A leucine on one helix of a tetratricopeptide repeat protein from Methanoregula sp. lay at the center of the site studied here, ringed by charged side chains. The binder was a nanobody (VHH), and both chains are numbered sequentially. All structures were modeled, and the effects on binding are estimates that have not been tested experimentally.

Target sequence: MTQIIKNGGIPLEAQYMYHHALYLSMLGRKEEALNDFQRAIVIAPRFCEALNAMGNCLDELERYDEAVRKFDKLIEIDPNHTEARIKRETILKKISFSGKAPADPVKRHRIS

Starting nanobody: EVQLVESGGGLVQAGGSLRLSCVASGITLSKHLIAWYRQPPGNERDWVATIYRDSTLYADSVKGRFTVSRDNAKNTLYLQMNSLEPEDTATYYCWDMRNSIWGQGTLVTVSS

Predicted structure:
Amino acid sequence: MTQIIKNGGIPLEAQYMYHHALYLSMLGRKEEALNDFQRAIVIAPRFCEALNAMGNCLDELERYDEAVRKFDKLIEIDPNHTEARIKRETILKKISFSGKAPADPVKRHRIS
Amino acid sequence: EVQLVESGGGLVQAGGSLRLSCVASGITLSKHLIAWYRQPPGNERDWVATIYRDSTLYADSVKGRFTVSRDNAKNTLYLQMNSLEPEDTATYYCWDMRNSIWGQGTLVTVSS
């Protein structure tokens, strides 16, 4: 089933969930906003505005792997989406600097 | 099981070149964020380069001298290191962000 990628073809239920999620995000209730964005995406998997907003929300929560995947999907739908490409690259830099040092070998606890 | 194995390290004179390899199993490299890091003797681990889909990123200290690339058929990541300097001496690691998995490293020594 082909979904329309612009707001004009997005089912009303998905649009309502998207706008409610934006409102929750504005209030700082980011995890609740993510739930509503996800519901909007389940209904309309190609809803680019919801993907973008969800990616931004995930980035603010420092859930970078998830944020990158939302921008990946957006870029797959619209390969020329400049803002999504810039956002993804910025997050890739954050991930690269946050990579963990090699862990010291865990010292064996006394005994099995 | 996800595993990353680095190779290609060794002793090289300043100004020389080396190519490091990172062979992956248990994941498809082309779908993952993979990065090169290095740990100079007695120092903390530093980010070197990242590849994700069509994006490549480099630390300022290596930009123009190092190139990261991927061979999807061999599920192998490469780091081409040119114009090597003694300051590039380090153990080089590849890292898969999604699984938080490091390779065991390959030592590069650049002598003056």
């Amino acid at each position: 089933m082909t979904q329309i990628i612009k707001n004009g073809g997005i089912p009303l239920e998905a649009q309502y969930m998207y706008h409610h999620a934006l409102y929750l995000s504005m209030l700082g209730r980011k995890e609740e906003a993510l739930n509503d964005f996800q519901r909007a995406i389940v209904i309309a998997p190609r809803f680019c505005e919801a993907l973008n907003a969800m990616g931004n929300c995930l980035d603010e929560l420092e859930r970078y792997d998830e944020a990158v995947r939302k921008f990946d999907k957006l870029i797959e739908i619209d390969p020329n989406h400049t803002e999504a490409r810039i956002k993804r690259e910025t997050i890739l830099k954050k991930i690269s600097f946050s990579g963990k040092a090699p862990a010291d070998p865990v010292k064996r606890h006394r005994i099995s | 099981e996800v595993q990353l194995v680095e190779s290609g390290g060794g002793l090289v004179q300043a100004g020389g070149s080396l190519r490091l390899s990172c062979v992956a199993s248990g994941i498809t490299l082309s779908k993952h964020l993979i990065a090169w890091y290095r740990q100079p003797p007695g120092n903390e681990r530093d980010w070197v380069a990242t590849i994700y889909r069509d994006s490549t990123l480099y630390a300022d200290s290596v930009k123009g001298r190092f190139t990261v690339s991927r061979d999807n058929a061999k599920n192998t990541l490469y780091l081409q290191m040119n114009s090597l300097e003694p300051e590039d001496t380090a153990t080089y690691y590849c890292w898969d962000m999604r699984n938080s998995i490091w390779g065991q490293g390959t030592l590069v020594t650049v002598s003056s």

In the starting model, that leucine, target L92, was covered by binder L33 from CDR1 and by Y52 and L57 from CDR2. Binder R53 and D54 paired with nearby charges, CDR3 lay against target I95, and binder Y37, W47 and T50 hydrogen-bonded to target S96. Each round introduced one or two substitutions into the parent, the best design up to that point.

Round 1 tested S100N in CDR3: predicted binding held steady versus the parent, which was retained. The serine had no consistent partner, and the asparagine only grazed target H109. Binder S55 gained a hydrogen bond to target R88, without evident benefit.

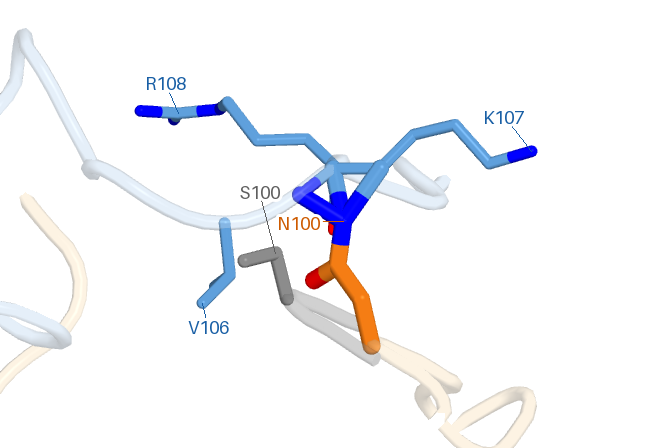
Binder S100N near target V106, K107 and R108, with the old side chain gray, the new one orange and target residues blue, as in all close-ups. Here and below, any dashes link polar atoms that lie close in one sampled model; the text goes by what most predictions agree on, which may be fewer bonds.

In round 2, which combined Y52S and D54E in CDR2, predicted binding deteriorated sharply. Binder Y52 had rested against target V68, D72, R88 and L92 and hydrogen-bonded to D72, while D54 formed salt bridges with target R85 and R88. The variant could not be placed reliably. Serine removes the ring and glutamate moves the charge outward, so either could have contributed.

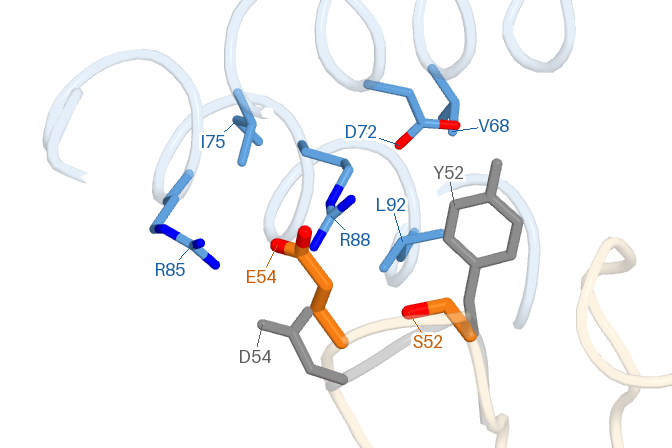
Y52S and D54E, overlaid on the parent's pose, with target V68, D72, I75, R85, R88 and L92.

After L33R in round 3, the binder was predicted to hold the target far more loosely than the parent did. The leucine had nestled against target L92 and I95, and no dependable pose emerged with arginine. A long, charged side chain is probably a poor match for this hydrophobic patch.

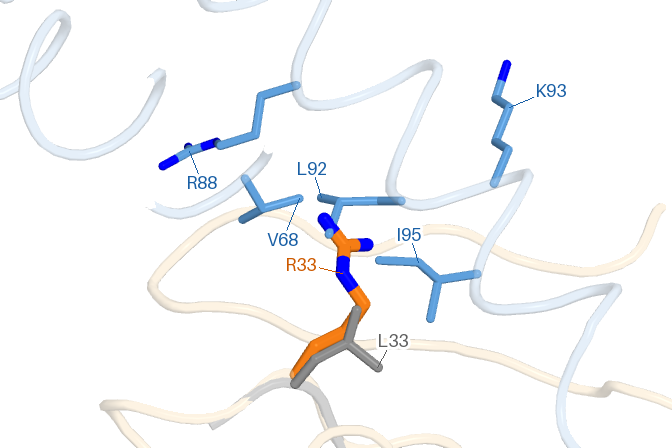
L33R, overlaid on the parent's pose, with target V68, R88, L92, K93 and I95.

Carrying Y52H and D54S, the round 4 variant was expected to attach much less firmly, and its position was uncertain. Histidine offers a smaller ring with a shorter reach toward target D72, and serine has no charge for target R85 and R88. The two effects were not separated.

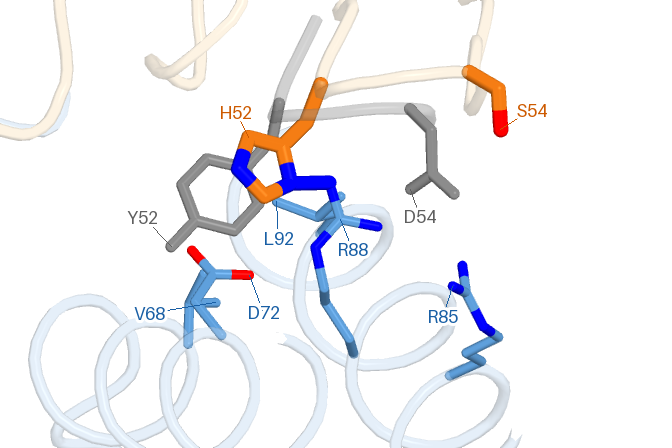
Y52H and D54S with target V68, D72, R85, R88 and L92.

When the binder underwent R53H in round 5, the complex was predicted to form far less readily, with no well-defined arrangement. Binder R53 had lain against target D72 and formed a salt bridge with it, despite the nearby like charge of target R88. Histidine, shorter and mostly neutral, presumably could not maintain that pairing.

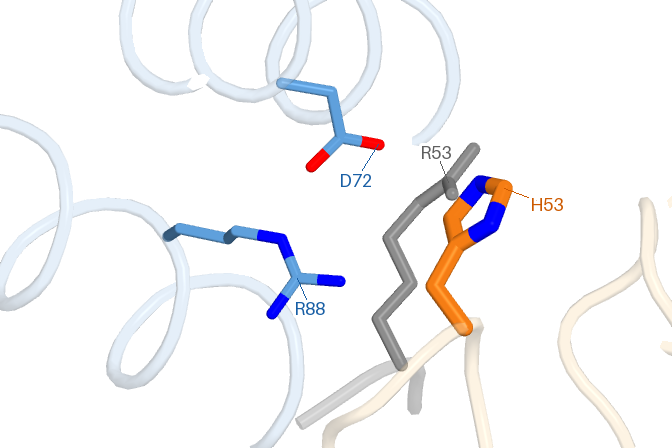
R53H with target D72 and R88.

Round 6 paired M97Y with R98G in CDR3: predicted binding improved, and the variant became the parent. The pose shifted, with tyrosine meeting target D65 and I95 as methionine had. Glycine made no lasting contact but removed a positive charge that had sat close to target R69. The broader ring, relief of repulsion or both may have helped.

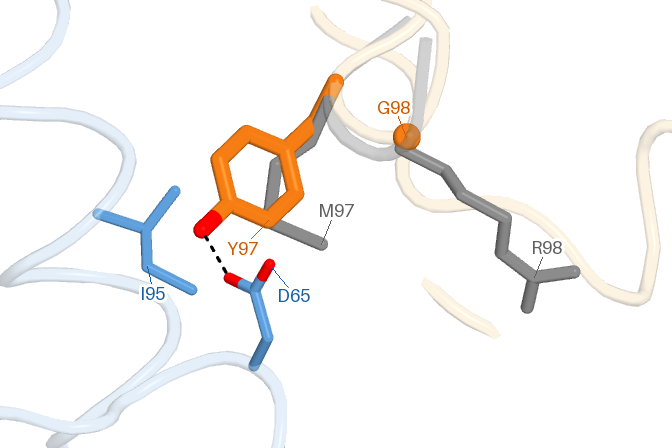
M97Y and R98G with target D65 and I95.

For L57K with Y97T in round 7, predicted binding fell steeply relative to the parent, and the models gave no trustworthy complex. Binder L57 had leaned on target L92 and K93, where a lysine would face a like charge. Threonine would also cover less of target D65 and I95 than tyrosine had.

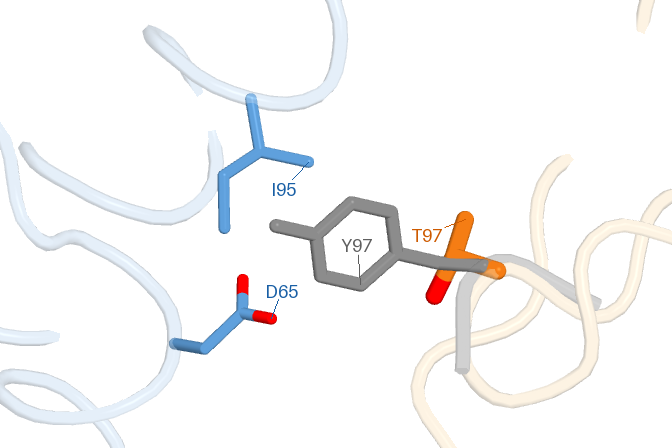
Y97T, overlaid on the parent's pose, with target D65 and I95.

After L33M and R53K in round 8, the modeled hold on the target was much looser, and the pose was unresolved. Both substitutions were conservative. However, methionine lacks the branched shape that had fitted target L92 and I95, and lysine lacks the flat guanidinium group that had met target D72. Either difference could have mattered.

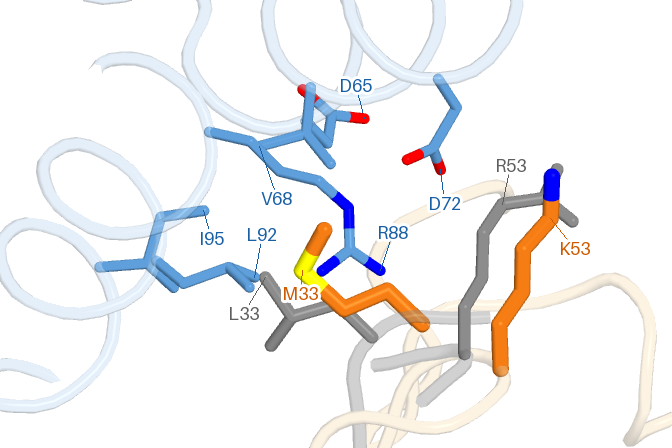
L33M and R53K with target D65, V68, D72, R88, L92 and I95.

Carrying T56L in CDR2 and G98Q in CDR3, the round 9 variant was predicted to attach more firmly and became the parent. Binder position 56 had no regular target contact with either side chain, and Q98 only brushed target D65. The pose shifted, but the contacts did not explain the gain.

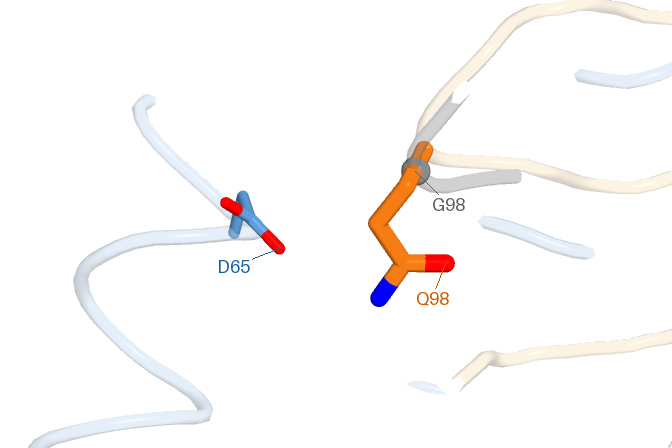
G98Q with target D65.

With Y52L and D54A in round 10, the complex was expected to form much less readily, and no reliable pose was obtained. Leucine preserves hydrophobic character but cannot hydrogen-bond to target D72, and alanine cannot form salt bridges with target R85 and R88.

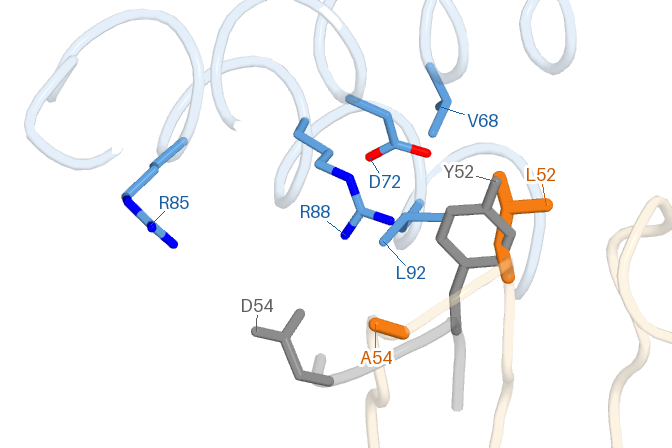
Y52L and D54A with target V68, D72, R85, R88 and L92.

Round 11 combined D54W and L57E: predicted binding deteriorated greatly versus the parent, leaving the placement in doubt. Tryptophan put a bulky, neutral ring where aspartate had paired with target R85 and R88. Glutamate might have complemented target K93, but it also brought charge to a position that had covered target L92.

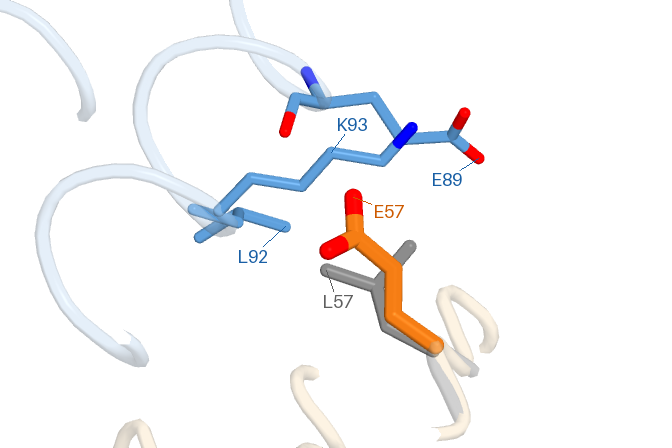
L57E, overlaid on the parent's pose, with target E89, L92 and K93.

In round 12, S100N was tested again, now alongside L56, Y97 and Q98; predicted binding improved, and the variant became the parent. The serine had only skimmed target R108, whereas the asparagine settled against target A101. As the pose shifted, binder W95 gained contact with target K100, and binder Y97 with target K100 and A101. Binder Y37 lost its contact with target G99 while keeping its hydrogen bond to the S96 backbone. The contrast with round 1 suggests that the intervening substitutions let CDR3 engage this target loop more closely.

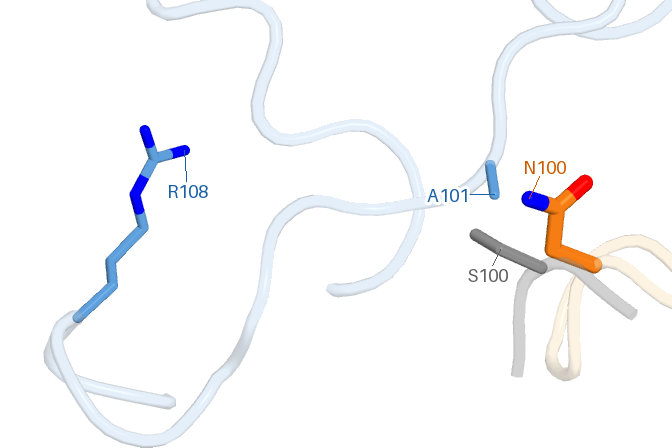
S100N with target A101 and R108.

After Y52E and Y97I in round 13, the binder was predicted to hold on far more loosely, and no convincing pose was found. Glutamate would put a negative charge beside target D72. In this parent, binder Y97 hydrogen-bonded to the backbone of target D65 and spanned D65, I95, K100, A101 and P102, a surface that isoleucine would probably cover poorly.

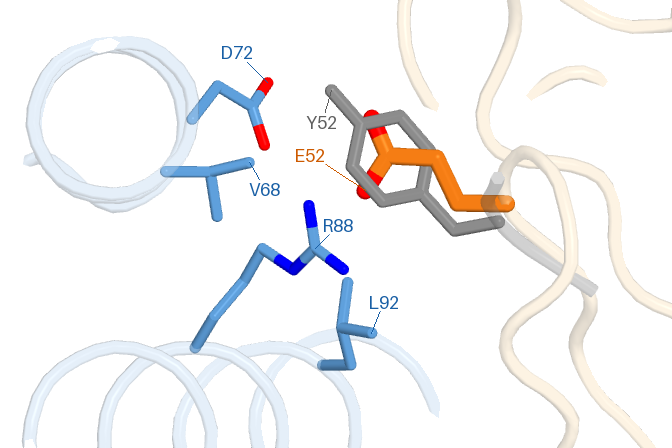
Y52E, overlaid on the parent's pose, with target V68, D72, R88 and L92.

Carrying L57I and Y97F, the round 14 variant was expected to attach about as firmly as the parent, which was retained. Isoleucine kept the contacts with target L92 and K93 and added E89, and binder W95 reached target A101. Phenylalanine lost the hydrogen bond to target D65 but kept the tyrosine's other contacts. The ring thus seemed more important than the hydroxyl, although the accompanying gains could have masked a small cost.

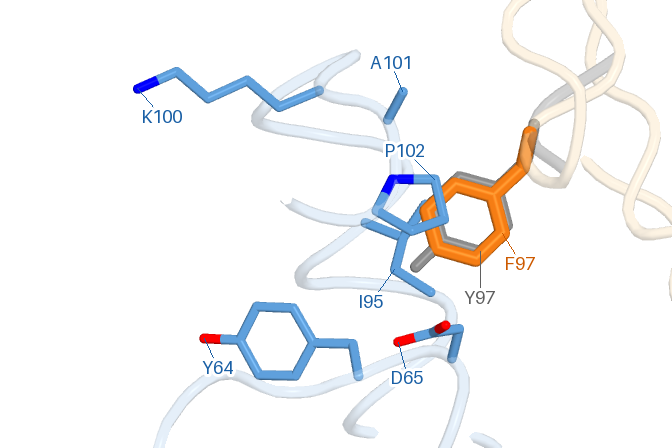
Y97F with target Y64, D65, I95, K100, A101 and P102.

When the binder underwent Y52F alone in round 15, the complex was predicted to form far less readily and could not be modeled with confidence. The substitution removed only the hydroxyl that had hydrogen-bonded to target D72. That bond therefore appeared central, perhaps because a ring without it would shield the carboxylate from water while offering no partner in return.

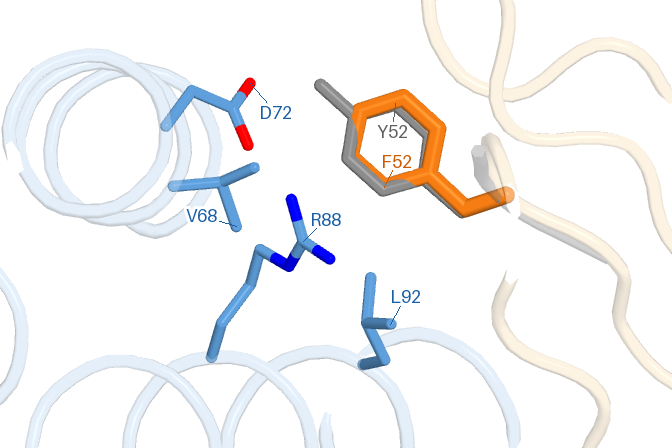
Y52F, overlaid on the parent's pose, with target V68, D72, R88 and L92.

Round 16 joined T50Y in CDR2 with Y97L: predicted binding dropped sharply, with no dependable pose. The small binder T50 had hydrogen-bonded to target S96, where a tyrosine might not fit. Leucine also gave up the flat ring lying between target D65 and the loop, so the cause remained ambiguous.

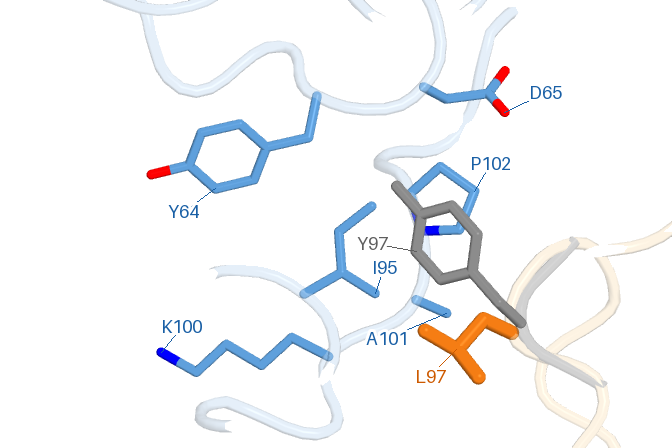
Y97L, overlaid on the parent's pose, with target Y64, D65, I95, K100, A101 and P102.

For Y52F with L57D in round 17, predicted binding was far weaker than the parent's, and the binder's position was unclear. Aspartate replaced a nonpolar contact with target L92 and K93. Because Y52F alone had already caused a large decline, little could be concluded about L57D.

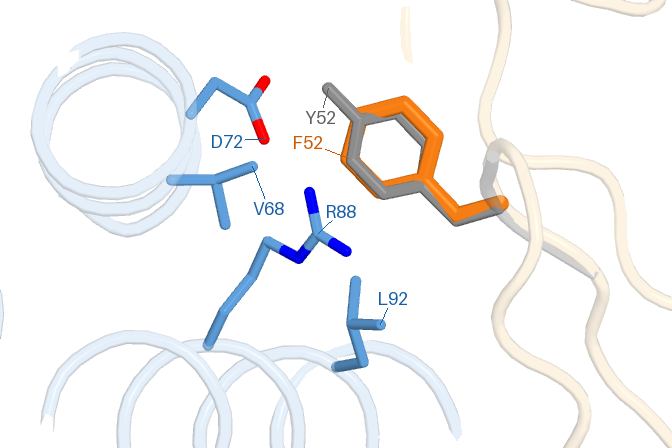
Y52F, overlaid on the parent's pose, with target V68, D72, R88 and L92.

After Y52L alone in round 18, the computed hold on the target was much looser, again without a reliable pose. Leucine supplied neither the ring that had lain across target V68, R88 and L92 nor the hydroxyl for D72. As with phenylalanine, hydrophobicity alone seemed insufficient.

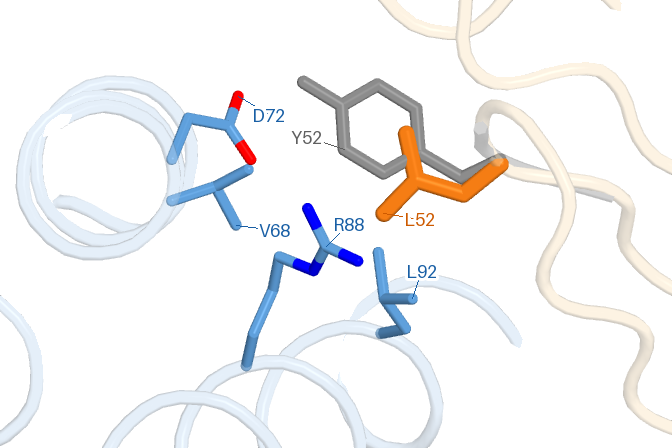
Y52L, overlaid on the parent's pose, with target V68, D72, R88 and L92.

Carrying R53E and Y97M, the round 19 variant was predicted to attach far less firmly, and its placement was uncertain. Glutamate would turn the salt bridge with target D72 into a repulsion, which attraction to target R88 might not offset. Methionine removed the ring at binder position 97 but had been accommodated in the starting design, making the charge reversal the likelier, though unproven, main cause.

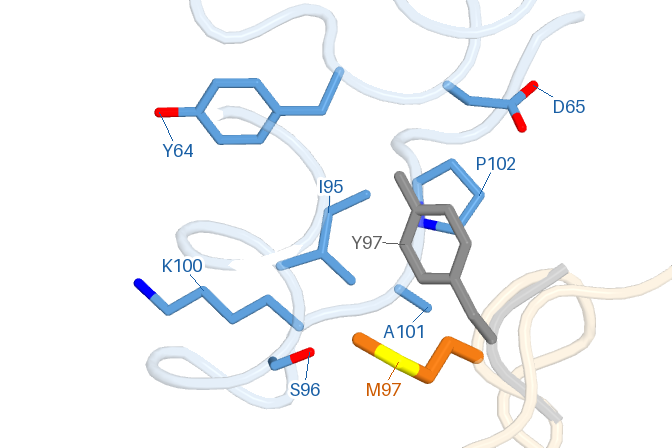
Y97M, overlaid on the parent's pose, with target Y64, D65, I95, S96, K100, A101 and P102.

The best design overall came from round 12 and differed from the start by T56L, M97Y, R98Q and S100N. Its predicted binding was far better than that of the starting nanobody, and its interface was modeled with confidence.

Final nanobody: EVQLVESGGGLVQAGGSLRLSCVASGITLSKHLIAWYRQPPGNERDWVATIYRDSLLYADSVKGRFTVSRDNAKNTLYLQMNSLEPEDTATYYCWDYQNNIWGQGTLVTVSS

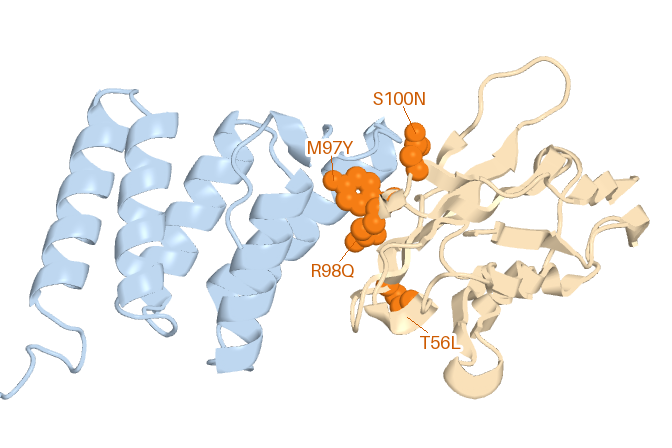
The whole final complex, with the target pale blue, the binder pale orange and the side chains that differ from the start shown as orange spheres.

For this target, the predictions favored precise polar partners around a hydrophobic center. Target D72 was best served by tyrosine at binder position 52, hydroxyl included, and arginine at 53. Target L92 and I95 favored leucine at binder 33, with leucine or isoleucine at 57 also covering L92. Aspartate at binder 54 complemented target R85 and R88, and the small T50 hydrogen-bonded to target S96, although neither was varied alone.

The predicted gains came from designs that left this core intact. They favored an aromatic ring at binder 97, between target D65, I95 and the K100 to P102 loop, and a neutral residue at binder 98, near target R69. In that setting, asparagine at binder 100 was preferred against target A101. The models argued against charge at binder 33, any tested replacement of Y52 or R53 and, on the weaker evidence of paired substitutions, charge at 57, bulk at 50, replacement of D54 or loss of the ring at 97.